Client: Which surface of the target does this antibody Fv cover?

The target, a UrcA family protein: MKIRLPAVAMLALIASGPARAAALSEAEATFLEQLVTASVVLEQRCTGYEVDGSGSVQLGARLLGSPDAAMAIIDAYAAAIKAHDGESYDPGKFRPEVAEAARRTFRRVRTDLIRNPKRACADHGESSAARGLLRRY

The starting design: VH: QVQLVQSGAEVKKPGASVKVSCKASGYTFTEYIIHWVRQAPGQGLEWMGWIDPHYGGTNYAQKVQGRVTMTADTSTSTAYMDLRSLRSDDTAVYYCARLGHRPDSTVWGQGTTVTVSS VL: DIVMTQTPLSLSVTPGQPASISCKSSQSLPEDFYGIRLYWYLQKPGQPPQLLIYEVSNRFSGVPDRFSGSGSGTDFTLKISRVEAEDVGIYYCMQNVDGTATFGQGTKVEIK

Computed backbone of the complex, before any changes:
Amino acid sequence: MKIRLPAVAMLALIASGPARAAALSEAEATFLEQLVTASVVLEQRCTGYEVDGSGSVQLGARLLGSPDAAMAIIDAYAAAIKAHDGESYDPGKFRPEVAEAARRTFRRVRTDLIRNPKRACADHGESSAARGLLRRY
Amino acid sequence: QVQLVQSGAEVKKPGASVKVSCKASGYTFTEYIIHWVRQAPGQGLEWMGWIDPHYGGTNYAQKVQGRVTMTADTSTSTAYMDLRSLRSDDTAVYYCARLGHRPDSTVWGQGTTVTVSS
Amino acid sequence: DIVMTQTPLSLSVTPGQPASISCKSSQSLPEDFYGIRLYWYLQKPGQPPQLLIYEVSNRFSGVPDRFSGSGSGTDFTLKISRVEAEDVGIYYCMQNVDGTATFGQGTKVEIK
């Protein structure tokens, strides 16, 4: 089975032994799930929500214990989206385990928004706002 | 308007090299990967590889690995595909393309005909 | 590399009749952010390929609703419910799962 990733991610996969990606900690997985959820709310054009300043770094710092740890997850998610979109991305930021976990959350939230847009936008938008990632306007 | 404009047709002998250019306009050149795809007469599309013009990374199809070099000149917003040790079965139309996963980011060049004949 | 195999390679259709094109991948195509990275292109004579369907089943802007895509795993299908003269050309499936873009051999669609 070929793993479809950018050249740097492909090199990382080639160099690994058993097909075991580095595991996300529980705190990293929680932060990533919340970050991805907020990004899908914005992308699917749920009205009434916008980015809340530096809320993603602040939330990640609370969950992970430092702004640097938060930025590492944010940067890895951004790299995964750029790689998916055929955009240039920094291969030093790409992490296969973040990309895989992000894809799962992204699909789940997007499916919610497609099936029941009004309720899902309110549920995910309000939870993201409560966490400080988005704000109502 | 996003465009990819390619260099003109080439006629080459077996064993020579060809370098096809692809000039991008209407967008920030360094933001997108450029793919190269070729099509032999009466045949299908064959992916050759891609280049990341910002970070310089490349990925080549196994069939052309070792004979192809893809480069980018950010000062002229131009990607290049250099295919060496040409054979008659390299006769094809060569395309550069943005093959975006978002539908609005897909753009093809007009194609460059390369003929390899003895 | 993932190999994409199209059938049939050629199709001659009476105007107004349906057409169906199969695309099989040599290995299961995994889901990505928006779904499976399987695309359909139409190449009209003398032109570069143009996008018809992205991510299995989504029509690109301006593509008529007589075009539909479906499938999962290794088996994917493009259907044209009623072929029109403007639909002639060569249809390609493409996957873009692992940083490589791999095309099927193409299916030439002609009007009888």

Consultant: It covers a patch of helices and an adjoining loop. Every structure and outcome here is computed, and nothing is measured. The light chain's CDR-L1 lies against the target's helices around H84, R103 and F106, while the heavy chain follows the target's loop from G86 to D90. Numbering is sequential along each chain. Binder residues are marked heavy or light, and unmarked ones are the target's. Each step modifies the best design so far, the incumbent.

Client: What does heavy T30Q/D52N/H101Q do?

Consultant: Heavy T30 grazes S88, heavy D52 hydrogen-bonds to it, and heavy H101 rests against H84 and D85. Computed binding goes down sharply, so the starting design stays. No reliable structure emerges, though disturbing the S88 bond may contribute.

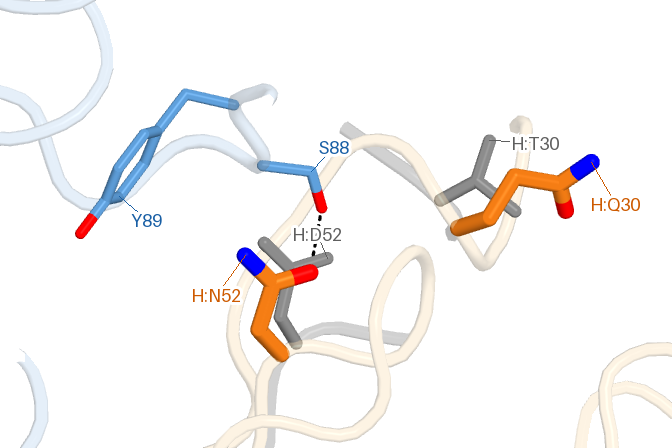
Heavy D52N/T30Q near S88 and Y89, with old side chains gray, new ones orange and target residues blue. These views use one predicted model apiece and draw its polar contacts as dashes; a bond that most other predictions lack is treated as absent in the text.

Client: And light R37K/N96D?

Consultant: Light R37 leans on H84 and hydrogen-bonds to its backbone, while light N96 has no lasting contact. Predicted binding is improved, making this the incumbent. Lysine keeps arginine's interactions and aspartate stays off the target, so the contacts don't explain the gain.

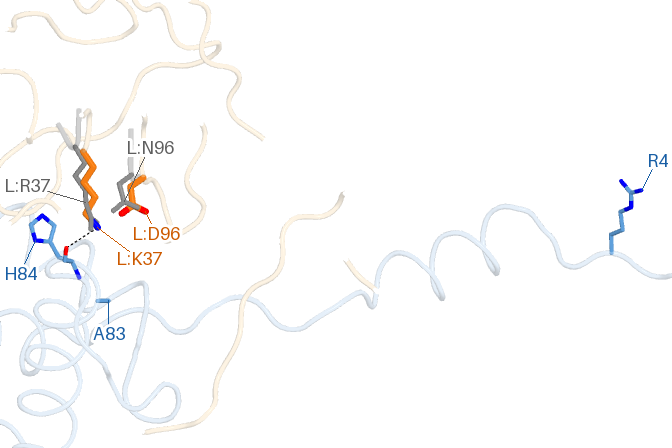
Light R37K/N96D with R4, A83 and H84.

Client: What about light D96L/V97T/G99L?

Consultant: None of these CDR-L3 residues touches the target steadily beforehand. Computed binding goes up, and all three swaps carry forward. Light L99 now nestles against A83 and Y89, and heavy I33 also reaches Y89. Burying that nonpolar surface probably helps, though no swap is tested alone.

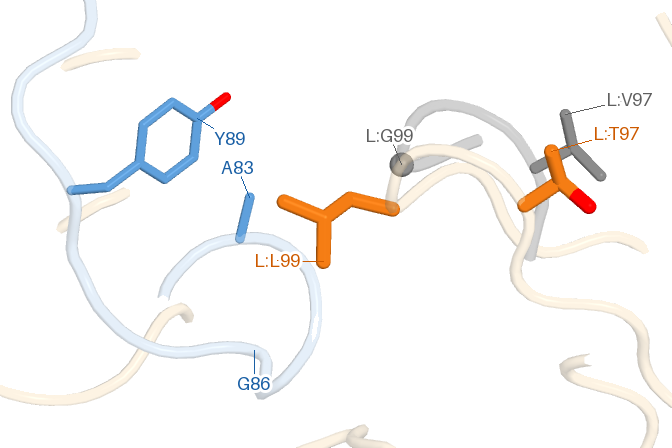
Light G99L/V97T with A83, G86 and Y89.

Client: How does heavy G57S with light E31F/D32M fare?

Consultant: Heavy G57 makes no steady contact. Light E31 forms a salt bridge with R107, and light D32 forms one with R103 while hydrogen-bonding to H84. The step is predicted to boost binding and becomes the incumbent. Light F31 lies against R107, light M32 against H84 and R103, and heavy S57 brushes P91. Elsewhere, heavy W50 gains Y89 and light F33 loses Y77. Arginine offers a flat face and a hydrocarbon stem as well as charge, so nonpolar packing may repay the lost salt bridges.

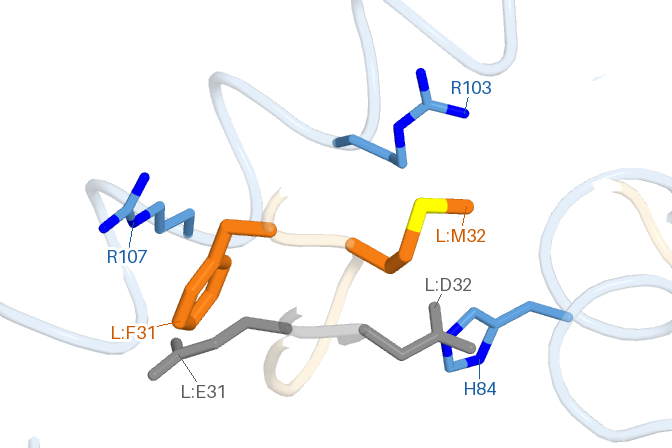
Light D32M/E31F with H84, R103 and R107.

Client: Suppose we take heavy Y32L/S105Q with light F31S?

Consultant: Heavy Y32 contacts E87, heavy S105 has no regular partner, and light F31 covers R107. Predicted binding is reduced, so the incumbent stands. Leucine still meets E87, glutamine skims D85, serine hydrogen-bonds to R107, and light F33 regains Y77. Those contacts perhaps cannot replace the broad faces of the aromatic rings removed.

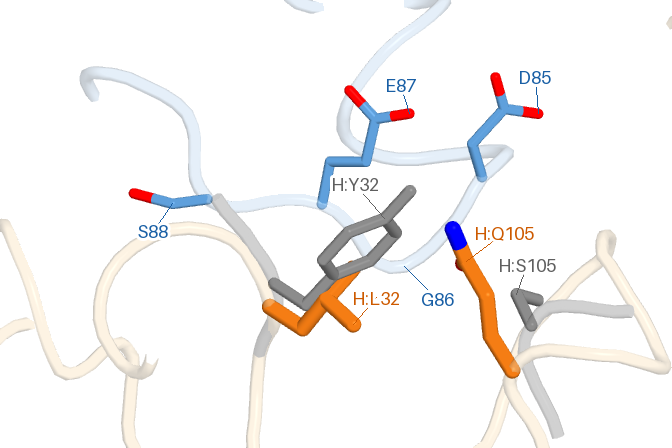
Heavy Y32L/S105Q with D85, G86, E87 and S88.

Client: What of heavy Y55D with light Y34L/K37S?

Consultant: Heavy Y55 lies across Y89, D90 and P91. Light Y34 touches E43, H84, F106 and R110, and light K37 bonds to the H84 backbone. By the model, this variant is far less likely to bind. Its placement is uncertain, plausibly because both chains lose footholds together.

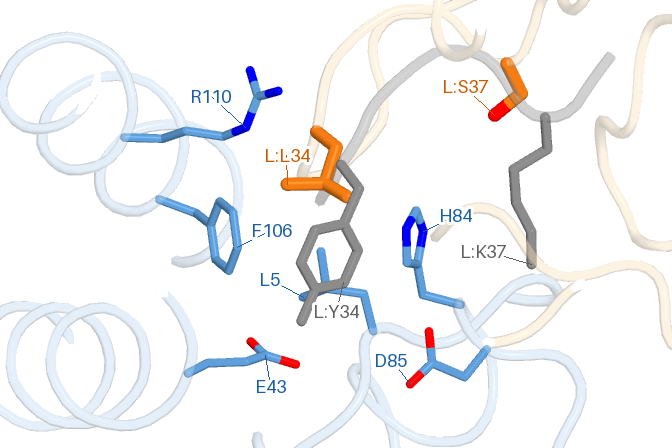
Light Y34L/K37S with E43, H84, F106 and R110.

Client: And heavy Y55S with light L96S/D98Q?

Consultant: Of these, only heavy Y55 steadily touches the target, along Y89 to P91. Computed binding drops steeply, leaving no trustworthy contacts. The missing ring is the natural suspect, though the light swaps could reshape CDR-L3.

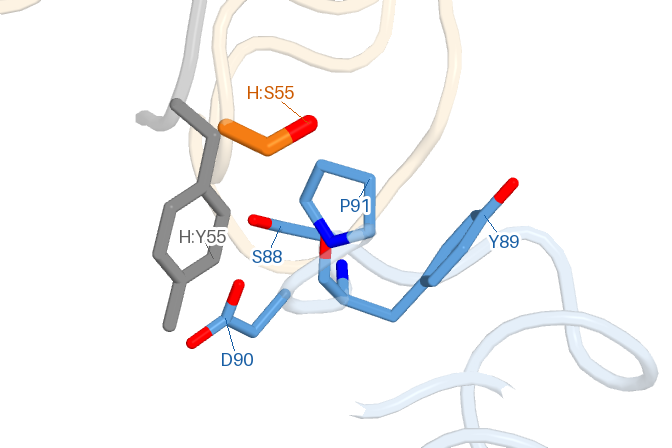
Heavy Y55S overlaid on the incumbent's pose, with S88, Y89, D90 and P91.

Client: How about heavy Y55R with light F31Q/Y34W?

Consultant: The outgoing rings sit on Y89 to P91, on R107, and between E43 and F106, respectively. Predicted binding is greatly reduced, and the complex is poorly defined. Tryptophan may be too bulky, but either other swap could be responsible.

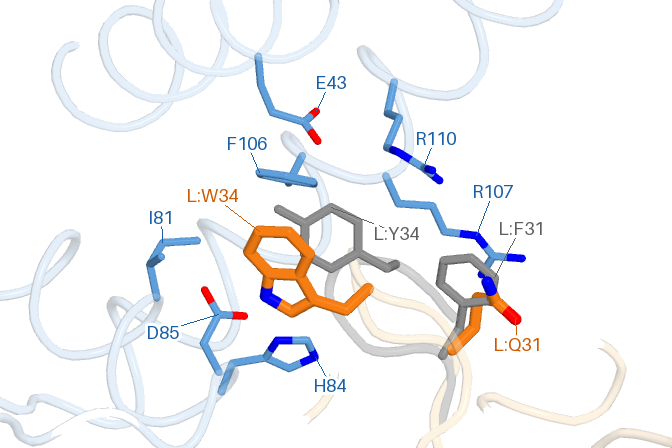
Light Y34W/F31Q overlaid on the incumbent's pose, with E43, H84, F106, R107 and R110.

Client: What if heavy Y55R comes with light F31E/D98E?

Consultant: Again heavy Y55 covers Y89 to P91 and light F31 covers R107, while light D98 lacks a stable contact. These swaps are predicted to diminish binding severely, with no dependable structure. Earlier designs accommodate light E31, so suspicion falls mainly on losing heavy Y55.

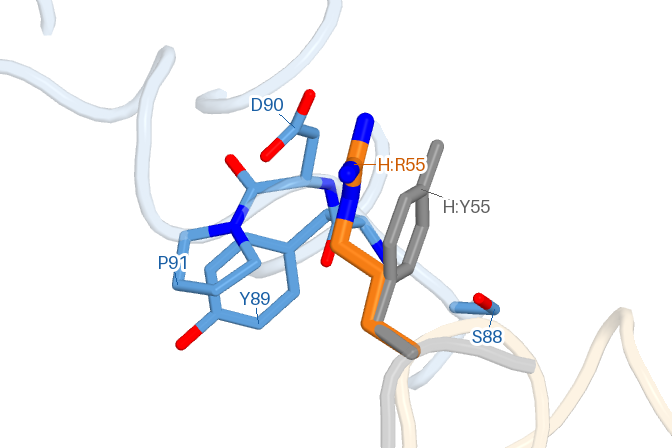
Heavy Y55R overlaid on the incumbent's pose, with S88, Y89, D90 and P91.

Client: What happens with light F33L/L99F?

Consultant: Light F33 sits among A80, I81, H84, A102, R103 and F106, and light L99 meets A83 and Y89. Computed binding falls a long way, and the new contacts are unclear. Leucine may underfill the largely nonpolar pocket between the helices, or phenylalanine may crowd Y89.

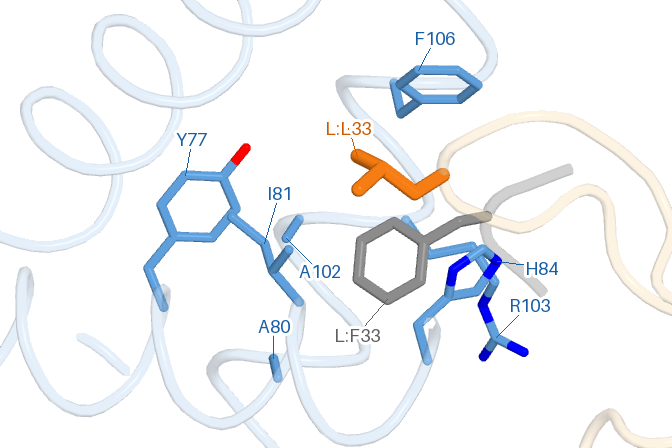
Light F33L with Y77, A80, I81, H84, A102, R103 and F106.

Client: And heavy I33V/Y55D with light D98H?

Consultant: Heavy I33 pairs backbones with G86 and touches E87 and Y89. Heavy Y55 spans Y89 to P91, and light D98 has no steady partner. The model finds binding much less likely and settles on no clear arrangement. Besides removing the ring, an aspartate beside D90 could be repelled.

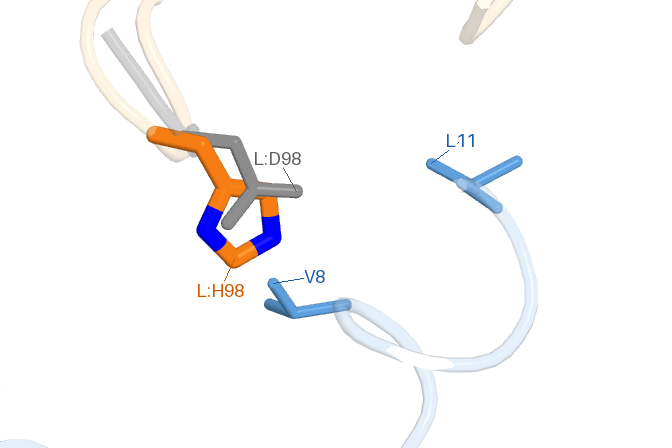
Light D98H overlaid on the incumbent's pose, with V8 and L11.

Client: Where does heavy T30L with light F33Q lead?

Consultant: Heavy T30 only brushes S88, whereas light F33 fills the helical pocket. Predicted binding is heavily reduced. The geometry is unresolved, but burying a polar amide beside I81 and F106 is probably costly.

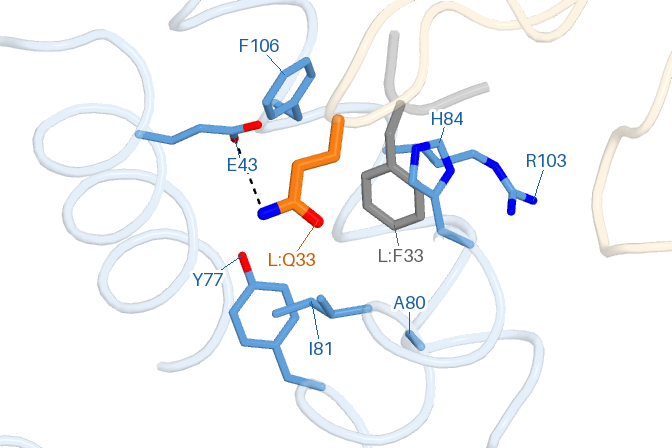
Light F33Q with Y77, A80, I81, H84, R103 and F106.

Client: How does heavy E31R/D52W with light Y34W do?

Consultant: Heavy E31 pairs backbones with S88, heavy D52 hydrogen-bonds to S88 and the Y89 backbone, and light Y34 rests by H84 and F106. Computed binding goes far down, without a credible placement. Tryptophan cannot accept hydrogen bonds as aspartate does, and it may be too large at either position.

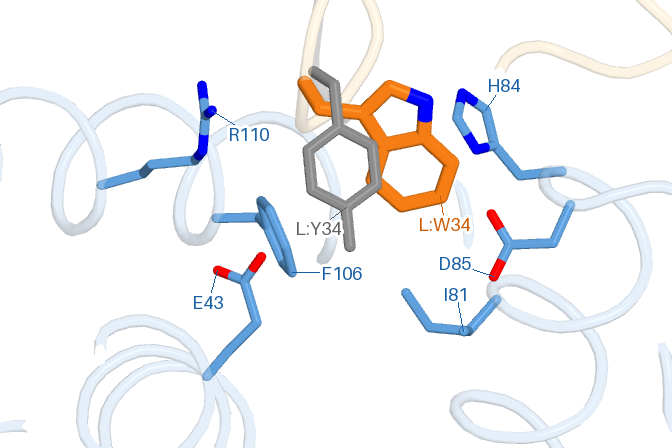
Light Y34W overlaid on the incumbent's pose, with E43, H84, F106 and R110.

Client: What about heavy Y55E with light F31G/K37V?

Consultant: The present residues engage Y89 to P91, R107 and H84, respectively. This step is predicted to diminish binding greatly, and no contacts can be read with confidence. Two rings vanish and valine's side chain cannot hydrogen-bond to H84, so the losses may add up.

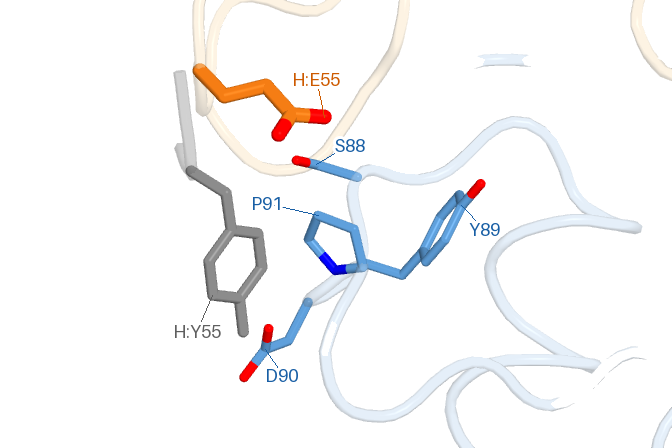
Heavy Y55E with S88, Y89, D90 and P91.

Client: And light M32G/Y34N?

Consultant: Both residues touch H84, with light M32 also reaching R103, and light Y34 reaching E43, F106 and R110. The variant is much less likely to bind, by the model, and its position is in doubt. Shrinking both side chains presumably uncovers H84.

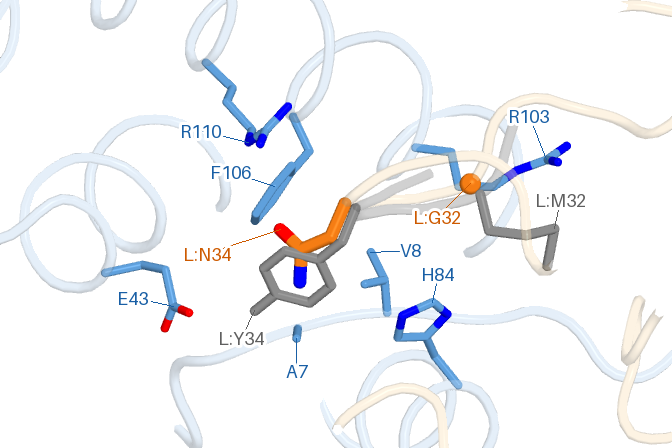
Light Y34N/M32G with E43, H84, R103, F106 and R110.

Client: What comes of heavy I33D with light F33I?

Consultant: Heavy I33 lines G86, E87 and Y89, and light F33 occupies the helical pocket. Predicted binding is sharply reduced, with no convincing complex. Aspartate may repel E87, and branched isoleucine may fit poorly where a flat ring sits.

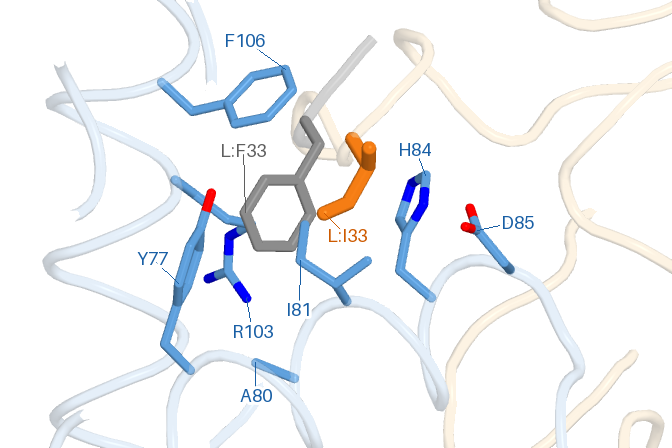
Light F33I overlaid on the incumbent's pose, with A80, I81, H84, R103 and F106.

Client: How about heavy E31L/L99A with light F31M?

Consultant: Heavy E31 bonds to S88 through the backbone, heavy L99 grazes G86, and light F31 covers R107. Computed binding goes down, so the incumbent holds. The backbone bond survives and methionine still meets R107, but alanine loses G86. Such similar contacts leave the cause unclear.

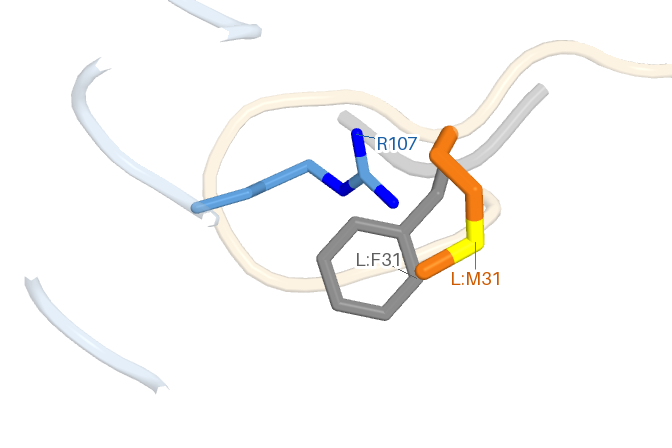
Light F31M with R107.

Client: Which design is best overall?

Consultant: The one from step four, whose predicted binding is far above the starting design's. It carries heavy G57S and light E31F/D32M/R37K/N96L/V97T/G99L.

Its sequence: VH: QVQLVQSGAEVKKPGASVKVSCKASGYTFTEYIIHWVRQAPGQGLEWMGWIDPHYGSTNYAQKVQGRVTMTADTSTSTAYMDLRSLRSDDTAVYYCARLGHRPDSTVWGQGTTVTVSS VL: DIVMTQTPLSLSVTPGQPASISCKSSQSLPFMFYGIKLYWYLQKPGQPPQLLIYEVSNRFSGVPDRFSGSGSGTDFTLKISRVEAEDVGIYYCMQLTDLTATFGQGTKVEIK

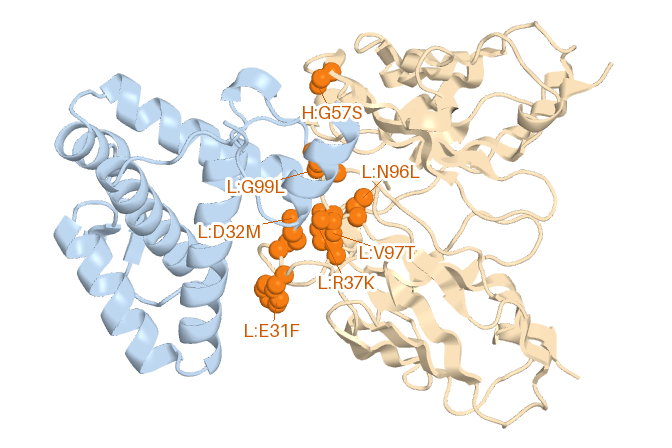
The whole final complex, target pale blue and binder pale orange, with side chains that differ from the start as orange spheres.

Client: So what does this target want from a binder?

Consultant: The swaps always come in groups, so individual roles are inferred. On the helices, the predictions favor aromatic rings: light F33 in the pocket by I81 and F106, and light Y34 beside it. They also favor nonpolar light F31 and light M32 against R107 and R103, and a long hydrogen-bond donor, light K37, at the H84 backbone.

Along the loop, they favor surrounding Y89 with aromatic or aliphatic side chains, namely heavy I33, heavy W50, heavy Y55 and light L99. Heavy D52 supplies a small hydrogen-bond acceptor for S88, while the CDR-H1 backbone pairs with G86 and S88.

They argue against polar or charged replacements for heavy Y55, aliphatic or polar ones for light F33, and shrinking or enlarging light Y34. Every variant containing such a swap has far lower predicted binding.